Target, a nucleotidyltransferase domain-containing protein from Phascolarctobacterium: MRTNLQENQEIEKLKECIVKALNPTKIYLFGSFAEGKQKEDSDFDFYVVMQDNTDERMVSLTTKAYKAIMGIGNRAVDIIVNKEHRFNSRKNLNLTVENEVARKGVLVYGK

Starting binder, a nanobody (VHH), numbered sequentially rather than by an antibody scheme: QVQLQESGGGLVQPGGSLRLSCAASGTDYIIVRMGWYRQAPGKERELVASIALFGSTKYAESVEGRFTISRDNVKNTLYLQMNSLKPEDTAMYYCRDRYYRSWGQGTQVTVSS

Folding the sequences together gives this model.
Amino acid sequence: MRTNLQENQEIEKLKECIVKALNPTKIYLFGSFAEGKQKEDSDFDFYVVMQDNTDERMVSLTTKAYKAIMGIGNRAVDIIVNKEHRFNSRKNLNLTVENEVARKGVLVYGK
Amino acid sequence: QVQLQESGGGLVQPGGSLRLSCAASGTDYIIVRMGWYRQAPGKERELVASIALFGSTKYAESVEGRFTISRDNVKNTLYLQMNSLKPEDTAMYYCRDRYYRSWGQGTQVTVSS
Repeated sequence: MRTNLQENQEIEKLKECIVKALNPTKIYLFGSFAEGKQKEDSDFDFYVVMQDNTDERMVSLTTKAYKAIMGIGNRAVDIIVNKEHRFNSRKNLNLTVENEVARKGVLVYGK
Repeated sequence: QVQLQESGGGLVQPGGSLRLSCAASGTDYIIVRMGWYRQAPGKERELVASIALFGSTKYAESVEGRFTISRDNVKNTLYLQMNSLKPEDTAMYYCRDRYYRSWGQGTQVTVSS
């Protein structure tokens, strides 16, 4: 990951807001920023992993995440929210977003 | 596994309009970013427009001002309003879920007199 100071501050702020809103187990940054290929108009791409026993629907959690980051920076942000079993079952399959995240993503929150 | 079904293509005269739809089914996860792509004979597929869950859009320069992408998150449906159609817009149009990389079967748009 090759990011400048302003990008790092934005990523950290976005990550903190998502953590407060969702209490996830992990957050990965992926896509162009994780690979150091970002351009001026590149989106931030986050993959958020929730505990399997989460009672809320993924649609509701995704909405919460987007609301929590409202007004932070001017860059577009895409947020994918899934349970751990879905992430784990797909991360070793070719051509999945979970495989991309597992191989090329940067863990920005959690273990 | 998400399934995508495009509709709304057809034959139209230059200057005319069409509205494409793409219905997504077979999933209980949210589709964060969807896009319309097109492929003319002998050319590669190209992005026409994309839209994020809460409305951030991008357009190819060749369609900006003439095409409008929108989505209905309740129906899980993507739309492309195509106005001021030109013969060079003739192509098979596909919708795609960017992150789960599903493709539909496409809908043909033909613009000719």

The target site combines acidic residues (Asp43, Asp45, Asp78, Glu100), hydrophobic ones (Phe30, Ile80, Val97), a helical face (Val59, Thr62, Thr63, Tyr66) and the basic Arg86. All structures and outcomes here are computed, and none is measured. Each design mutates the parent, meaning the best binder so far.

## Design 1

Problem: Is binding preserved in the CDR2 variant p.Leu53Tyr?

Solution: Yes, it is predicted to be essentially preserved. Leu53 packs against target Tyr66, while the larger tyrosine only grazes target Val59 and Thr63. The leucine's packing seems dispensable, and the parent stays.

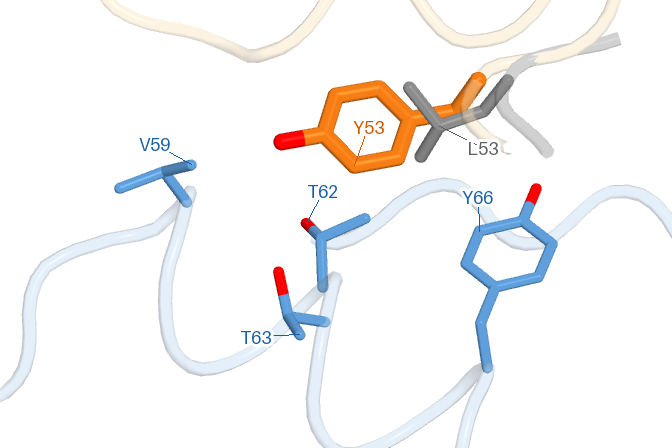
p.Leu53Tyr near target Val59, Thr62, Thr63 and Tyr66, with the old side chain gray, the new one orange and target residues blue. Throughout, dashed lines are the polar contacts of just the one model drawn; the text follows the consensus of the predictions, so the two can differ.

## Design 2

Problem: Does p.Tyr100Met in CDR3 impair binding?

Solution: Yes, predicted binding is impaired. Tyr100 lies against target Arg90, and with methionine the binder has no reliable placement. In this parent, a flexible chain apparently cannot stand in for the flat, polar-tipped ring.

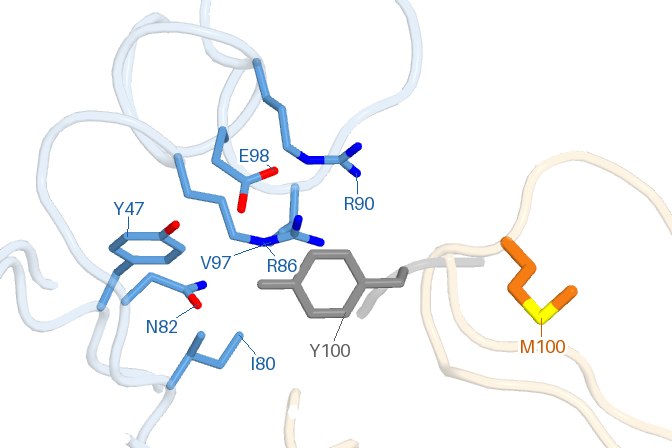
p.Tyr100Met laid onto the parent's pose, near target Asn82, Arg86 and Arg90.

## Design 3

Problem: What is the effect of p.Tyr29Asp in CDR1?

Solution: Neutral, by prediction. Packing against target Arg86 becomes a salt bridge, while binder Arg98 loses its bridge to target Asp45. The changes may offset each other, and the parent stays.

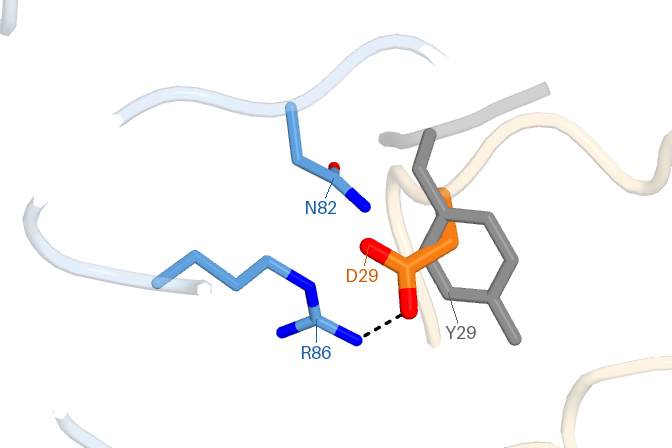
p.Tyr29Asp near target Asn82 and Arg86.

## Design 4

Problem: If p.Ser56Tyr (CDR2), p.Tyr100Leu and p.Arg101Leu (CDR3) were the only differences from the parent, would binding remain the same?

Solution: No, it is predicted to fall sharply, with no dependable pose. The parent's Ser56 brushes target Ala76, Tyr100 rests on target Arg90, and Arg101 pairs with target Glu100. Leucine cannot make that ion pair, but no single mutation can be blamed.

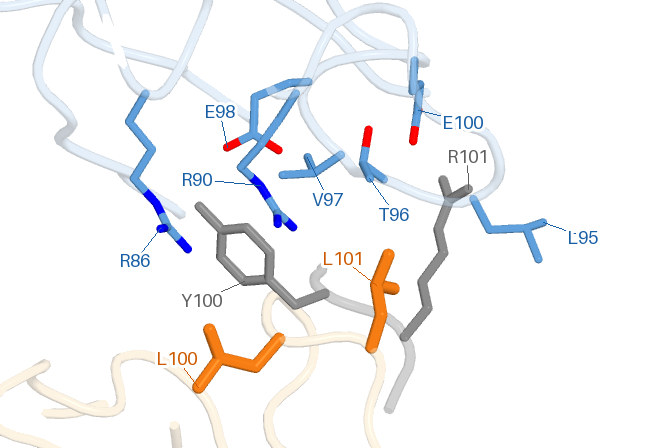
p.Arg101Leu and p.Tyr100Leu near target Arg90, Val97 and Glu100.

## Design 5

Problem: Is binding preserved with p.Lys58Gly (CDR2), p.Arg98Asn and p.Tyr100Ser (CDR3)?

Solution: No, predicted binding is greatly reduced, and the pose is uncertain. The mutations remove the charges that pair Lys58 with target Asp43 and Arg98 with target Asp45, along with the ring on target Arg90. Their separate costs are unknown.

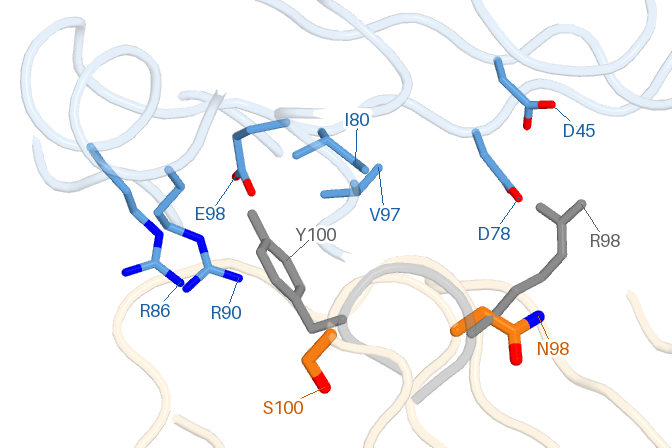
p.Arg98Asn and p.Tyr100Ser laid onto the parent's pose, near target Asp45, Asp78 and Arg90.

## Design 6

Problem: Do p.Arg33Asn (CDR1), p.Arg98Gln and p.Tyr100Lys (CDR3) impair binding?

Solution: Yes, severely in the prediction, which finds no convincing complex. Neutral amides cannot replace the salt bridges from Arg33 to target Asp43 and Asp78, or from Arg98 to target Asp45. Lysine also puts a positive charge where tyrosine meets target Arg90. Any of these could contribute.

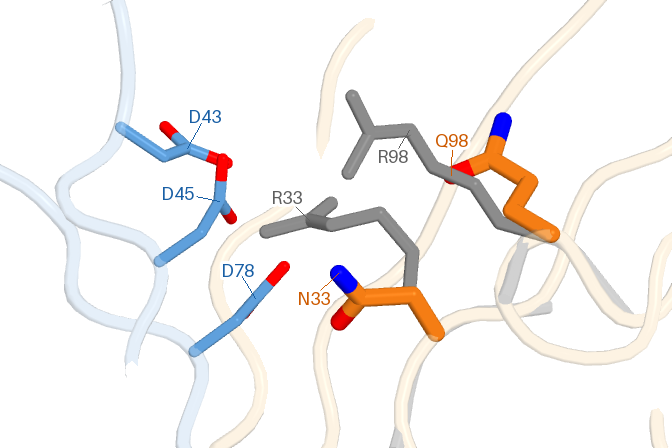
p.Arg33Asn and p.Arg98Gln laid onto the parent's pose, near target Asp43, Asp45 and Asp78.

## Design 7

Problem: What is the effect of p.Ala52Gly in CDR2?

Solution: Positive, by prediction, and this design becomes the parent. Ala52 only skims target Asp78, and glycine makes no lasting contact. Binder Phe54 also leaves target Thr63, and binder Arg98 leaves target Asp45. These contacts do not explain the gain, though extra backbone freedom might.

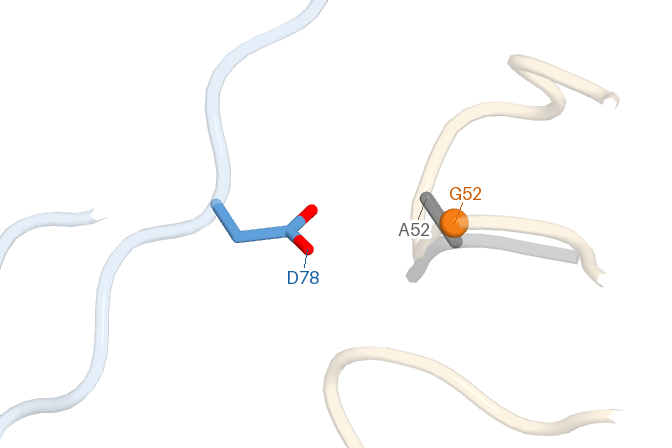
p.Ala52Gly near target Asp78.

## Design 8

Problem: If p.Ile30Ser (CDR1) and p.Tyr99Phe (CDR3) were the only differences, would binding remain the same?

Solution: No, it is predicted to decrease. Ile30 packs against target Val59 and Thr62, whereas serine keeps only Thr62 and hydrogen-bonds to it. Phe99 retains the tyrosine's packing on target Phe30, Asp78, Ile80 and Val97 but lacks the hydroxyl that bonds to target Asp45 and Asp78.

Elsewhere, binder Arg98 pairs with those aspartates, Tyr29 meets target Arg86, and Tyr100 leaves target Asn82 and Arg90. Neither mutation is tested alone.

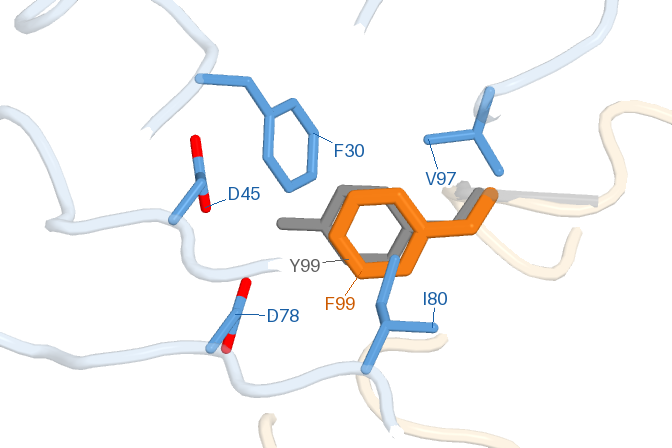
p.Tyr99Phe near target Phe30, Asp45, Asp78, Ile80 and Val97.

## Design 9

Problem: Is binding preserved in the CDR1 variant p.Arg33Tyr?

Solution: No, predicted binding is much reduced, and no pose is trustworthy. Arg33 bridges target Asp43 and Asp78 and packs against the latter. A neutral ring presumably cannot satisfy this cluster of negative charge.

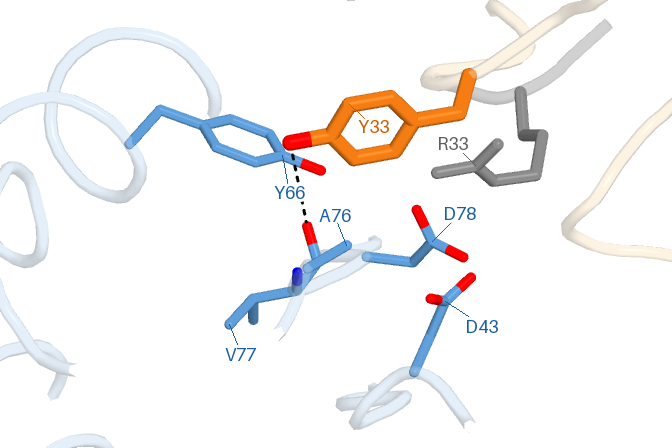
p.Arg33Tyr near target Asp43, Tyr66 and Asp78.

## Design 10

Problem: Do p.Val32Arg (CDR1), p.Phe54Leu (CDR2) and p.Tyr100Lys (CDR3) impair binding?

Solution: Yes, heavily, according to a prediction with no settled pose. The parent's Val32 packs against target Asp78, Phe54 against target Tyr66, and Tyr100 against target Arg90 while bonding to target Asn82. Arginine may be too long for the valine's place, but the effects cannot be separated.

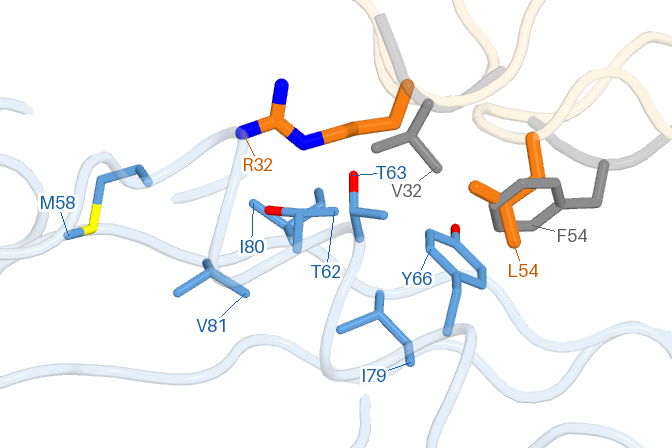
p.Val32Arg and p.Phe54Leu near target Thr62, Tyr66 and Ile80.

## Design 11

Problem: What is the effect of p.Tyr99His in CDR3?

Solution: Negative, and strongly so in the prediction, which cannot place the binder reliably. Tyr99 covers target Phe30, Ile80 and Val97 and hydrogen-bonds to target Asp45 and Asp78. With this parent's loops, the shorter histidine may be unable to span those partners.

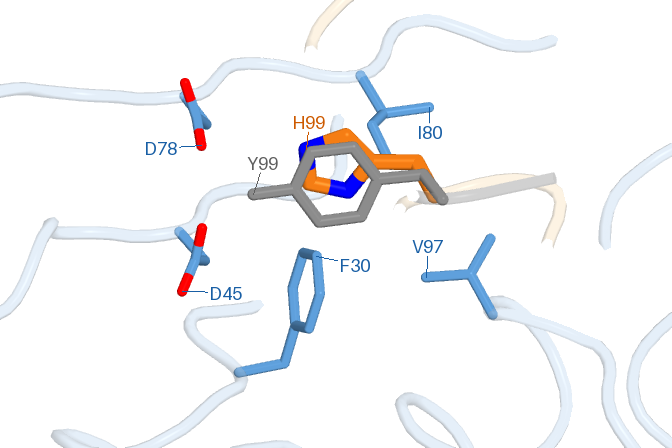
p.Tyr99His near target Phe30, Asp45, Asp78, Ile80 and Val97.

## Design 12

Problem: If p.Tyr29Arg in CDR1 were the only difference, would binding remain the same?

Solution: Yes, it is predicted to stay about the same, so the parent is kept. Here Tyr29 has no persistent contact, and arginine brings a like charge close to target Arg86. Since aspartate is also tolerated, charge at this position seems to matter little.

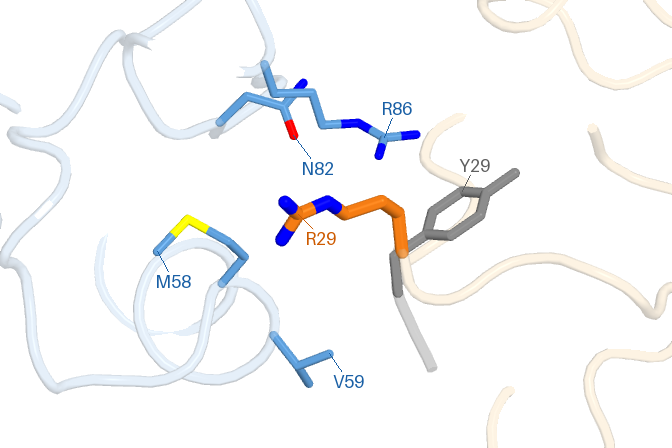
p.Tyr29Arg near target Met58, Asn82 and Arg86.

## Design 13

Problem: Is binding preserved with p.Asp28Leu (CDR1) and p.Tyr100Gly (CDR3)?

Solution: No, predicted binding drops steeply, leaving the pose unresolved. Asp28 only brushes target Arg57, while Tyr100 engages target Asn82 and Arg90. Losing the ring may hurt this parent, but leucine could share the blame.

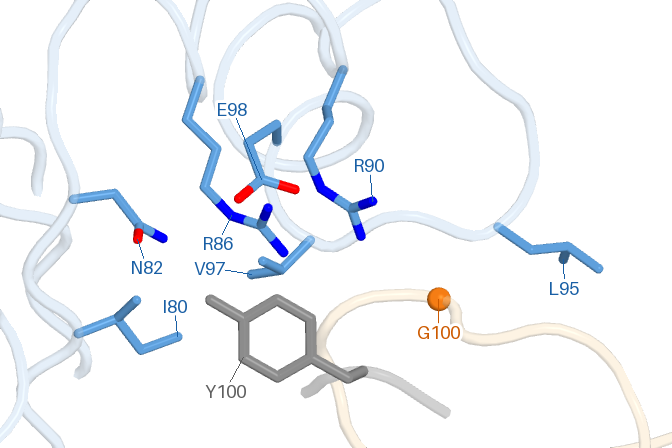
p.Tyr100Gly near target Asn82, Arg86 and Arg90.

## Design 14

Problem: Do p.Tyr29Arg, p.Ile30Phe (CDR1) and p.Tyr99Phe (CDR3) impair binding?

Solution: No, predicted binding is left intact, and the parent stays. Unlike the tyrosine it replaces, Arg29 packs against target Met58 and Arg86, despite the like charge, and bonds to target Asn82. Binder Phe30 keeps the isoleucine's contacts with target Val59 and Thr62. Phe99 retains its packing but loses the hydrogen bonds to target Asp45 and Asp78.

Binder Arg98 pairs with those aspartates instead, Val32 gains target Ile79, and Tyr100 leaves target Arg90. Comparison with design 8 suggests that position 30 prefers hydrophobic bulk, although position 29 differs too.

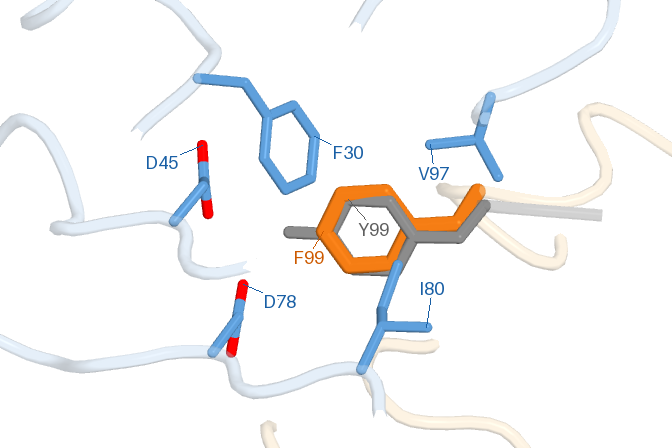
p.Tyr99Phe near target Phe30, Asp45, Asp78, Ile80 and Val97.

## Design 15

Problem: What is the joint effect of p.Val32Ile, p.Arg33Lys (CDR1) and p.Tyr100Phe (CDR3)?

Solution: Negative, with a large predicted loss and no credible pose. Isoleucine adds bulk beside target Asp78, lysine lacks the broad guanidinium group that spans target Asp43 and Asp78, and phenylalanine cannot hydrogen-bond to target Asn82. Each mutation is conservative, and which matters most is unknown.

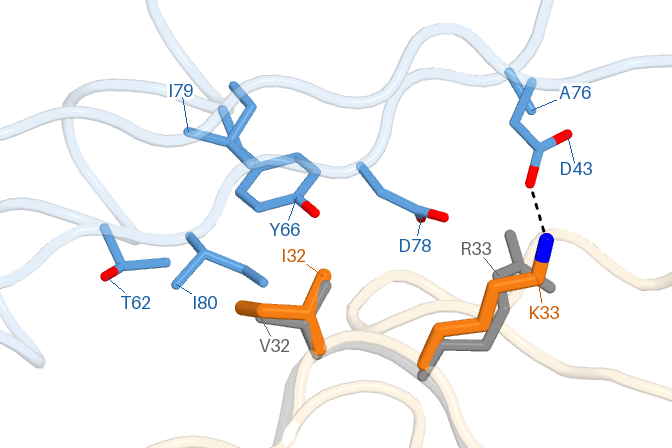
p.Arg33Lys and p.Val32Ile near target Asp43, Asp78 and Ile80.

## Design 16

Problem: If p.Val32Tyr, p.Arg33Tyr (CDR1) and p.Tyr100Phe (CDR3) were the only differences, would binding remain the same?

Solution: No, it is predicted to decrease greatly, and the binder's placement is unclear. Rings replace the valine on target Asp78 and the arginine bridging target Asp43 and Asp78, and the hydroxyl toward target Asn82 disappears. Design 9 shows that p.Arg33Tyr suffices for such a loss, so little is learned about the others.

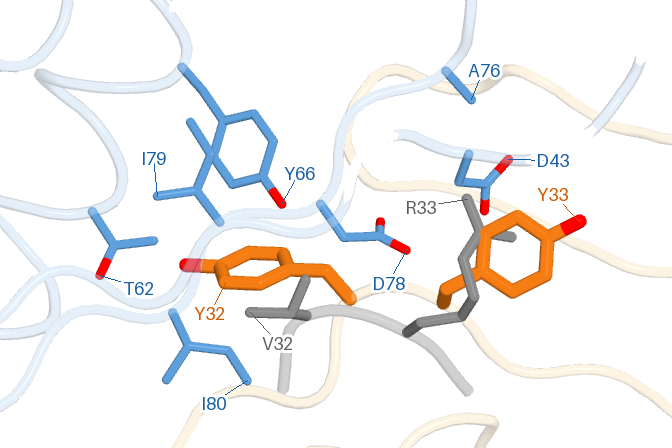
p.Val32Tyr and p.Arg33Tyr near target Asp43, Asp78 and Ile80.

## Design 17

Problem: Is binding preserved in the CDR1 variant p.Arg33Pro?

Solution: No, predicted binding is far weaker, with no firm pose. Proline offers no charge to target Asp43 and Asp78 and may distort the backbone. The similar result with tyrosine points to the missing arginine as the shared cause.

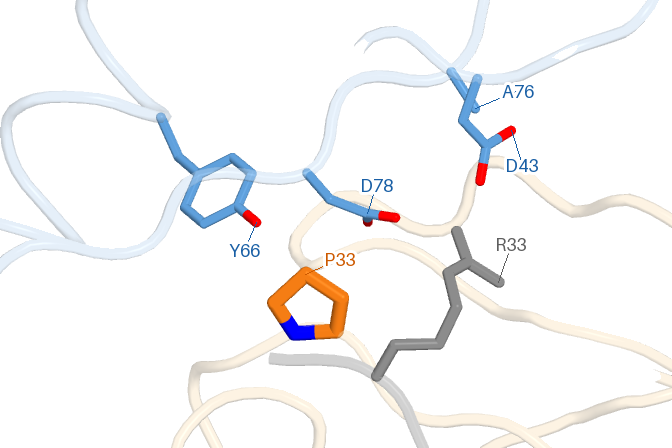
p.Arg33Pro near target Asp43, Tyr66 and Asp78.

## Design 18

Problem: Do p.Leu53Tyr, p.Phe54Glu (CDR2) and p.Arg98His (CDR3) impair binding?

Solution: No, they improve predicted binding, and this design becomes the parent. Tyr53 keeps the leucine's packing on target Tyr66 and adds a hydrogen bond to target Thr63. Glu54 rests on that same tyrosine, as phenylalanine does. Neither arginine nor histidine at 98 holds a steady contact.

Binder Val32 gains target Ile80, Tyr100 bonds to target Glu98, and Lys58 loses its bond to the backbone of target Asp41. The bond to Thr63 may help, but p.Leu53Tyr is neutral in design 1, so credit goes to the combination.

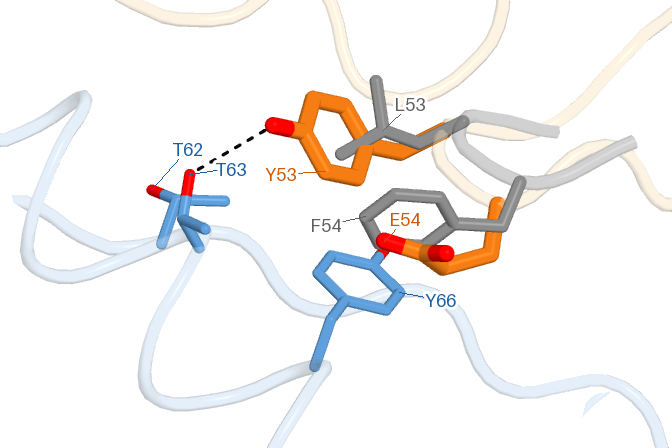
p.Leu53Tyr and p.Phe54Glu near target Thr62, Thr63 and Tyr66.

## Design 19

Problem: What is the joint effect of p.Tyr99His and p.Tyr100Gly in CDR3?

Solution: Positive, by prediction, and both are kept. His99 retains packing on target Phe30, Ile80 and Val97 and the hydrogen bond to target Asp78, but not the one to Asp45. Gly100 gives up the tyrosine's contacts with target Asn82, Arg90, Val97 and Glu98.

Binder Asp28 now forms a salt bridge with target Arg86, Tyr29 packs against that arginine, and Arg33 packs against target Asp78. Ile30 leaves target Thr62, and Arg101 loses a bond to the backbone of target Leu95.

These mutations appear separately in designs 11 and 13, both predicted to be far worse. Glycine may let the loop seat the shorter histidine, or the mutations from design 18 may make the pair possible.

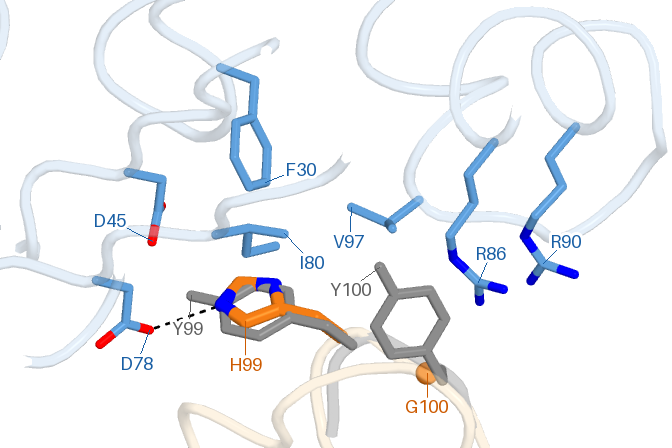
p.Tyr99His and p.Tyr100Gly near target Phe30, Asp78, Ile80, Arg90 and Val97.

## What the target wants

Design 19 is the best overall, with a confidently modelled interface and far better predicted binding than the start. It carries p.Ala52Gly, p.Leu53Tyr, p.Phe54Glu, p.Arg98His, p.Tyr99His and p.Tyr100Gly.

Final binder: QVQLQESGGGLVQPGGSLRLSCAASGTDYIIVRMGWYRQAPGKERELVASIGYEGSTKYAESVEGRFTISRDNVKNTLYLQMNSLKPEDTAMYYCRDHHGRSWGQGTQVTVSS

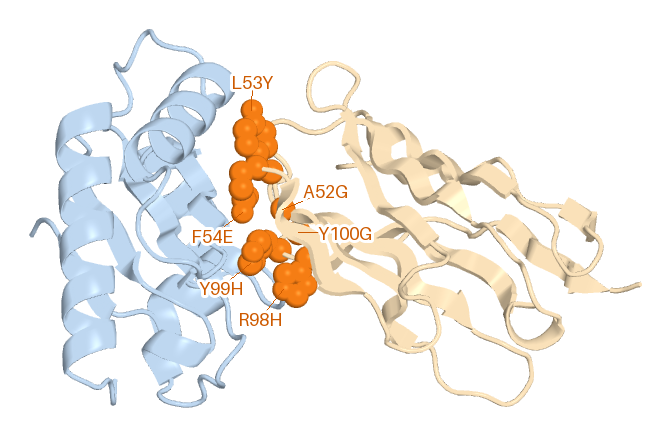
The final complex, with the target pale blue, the binder pale orange and side chains that differ from the start as orange spheres.

The predictions most clearly favor arginine at binder position 33, facing target Asp43 and Asp78. They also favor a ring at 99 over target Phe30, Ile80 and Val97. Lys58 and Arg101 pair with target Asp43 and Glu100, and the compact Val32 sits on target Asp78 and Ile80, though none is tested alone.

Along the target helix, the favored pattern is a hydrophobic residue at 30 against Val59, with Tyr53 and Glu54 against Tyr66, Tyr53 also bonding to Thr63, and glycine preceding them. Binder Asp28 and Tyr29 meet target Arg86, although position 29 accepts either charge.

The predictions argue against replacing Arg33, stripping several positive charges at once, or changing Tyr99 to histidine or removing Tyr100 in isolation. His99 and Gly100 are favored only as a pair, in a binder that already carries the other retained mutations.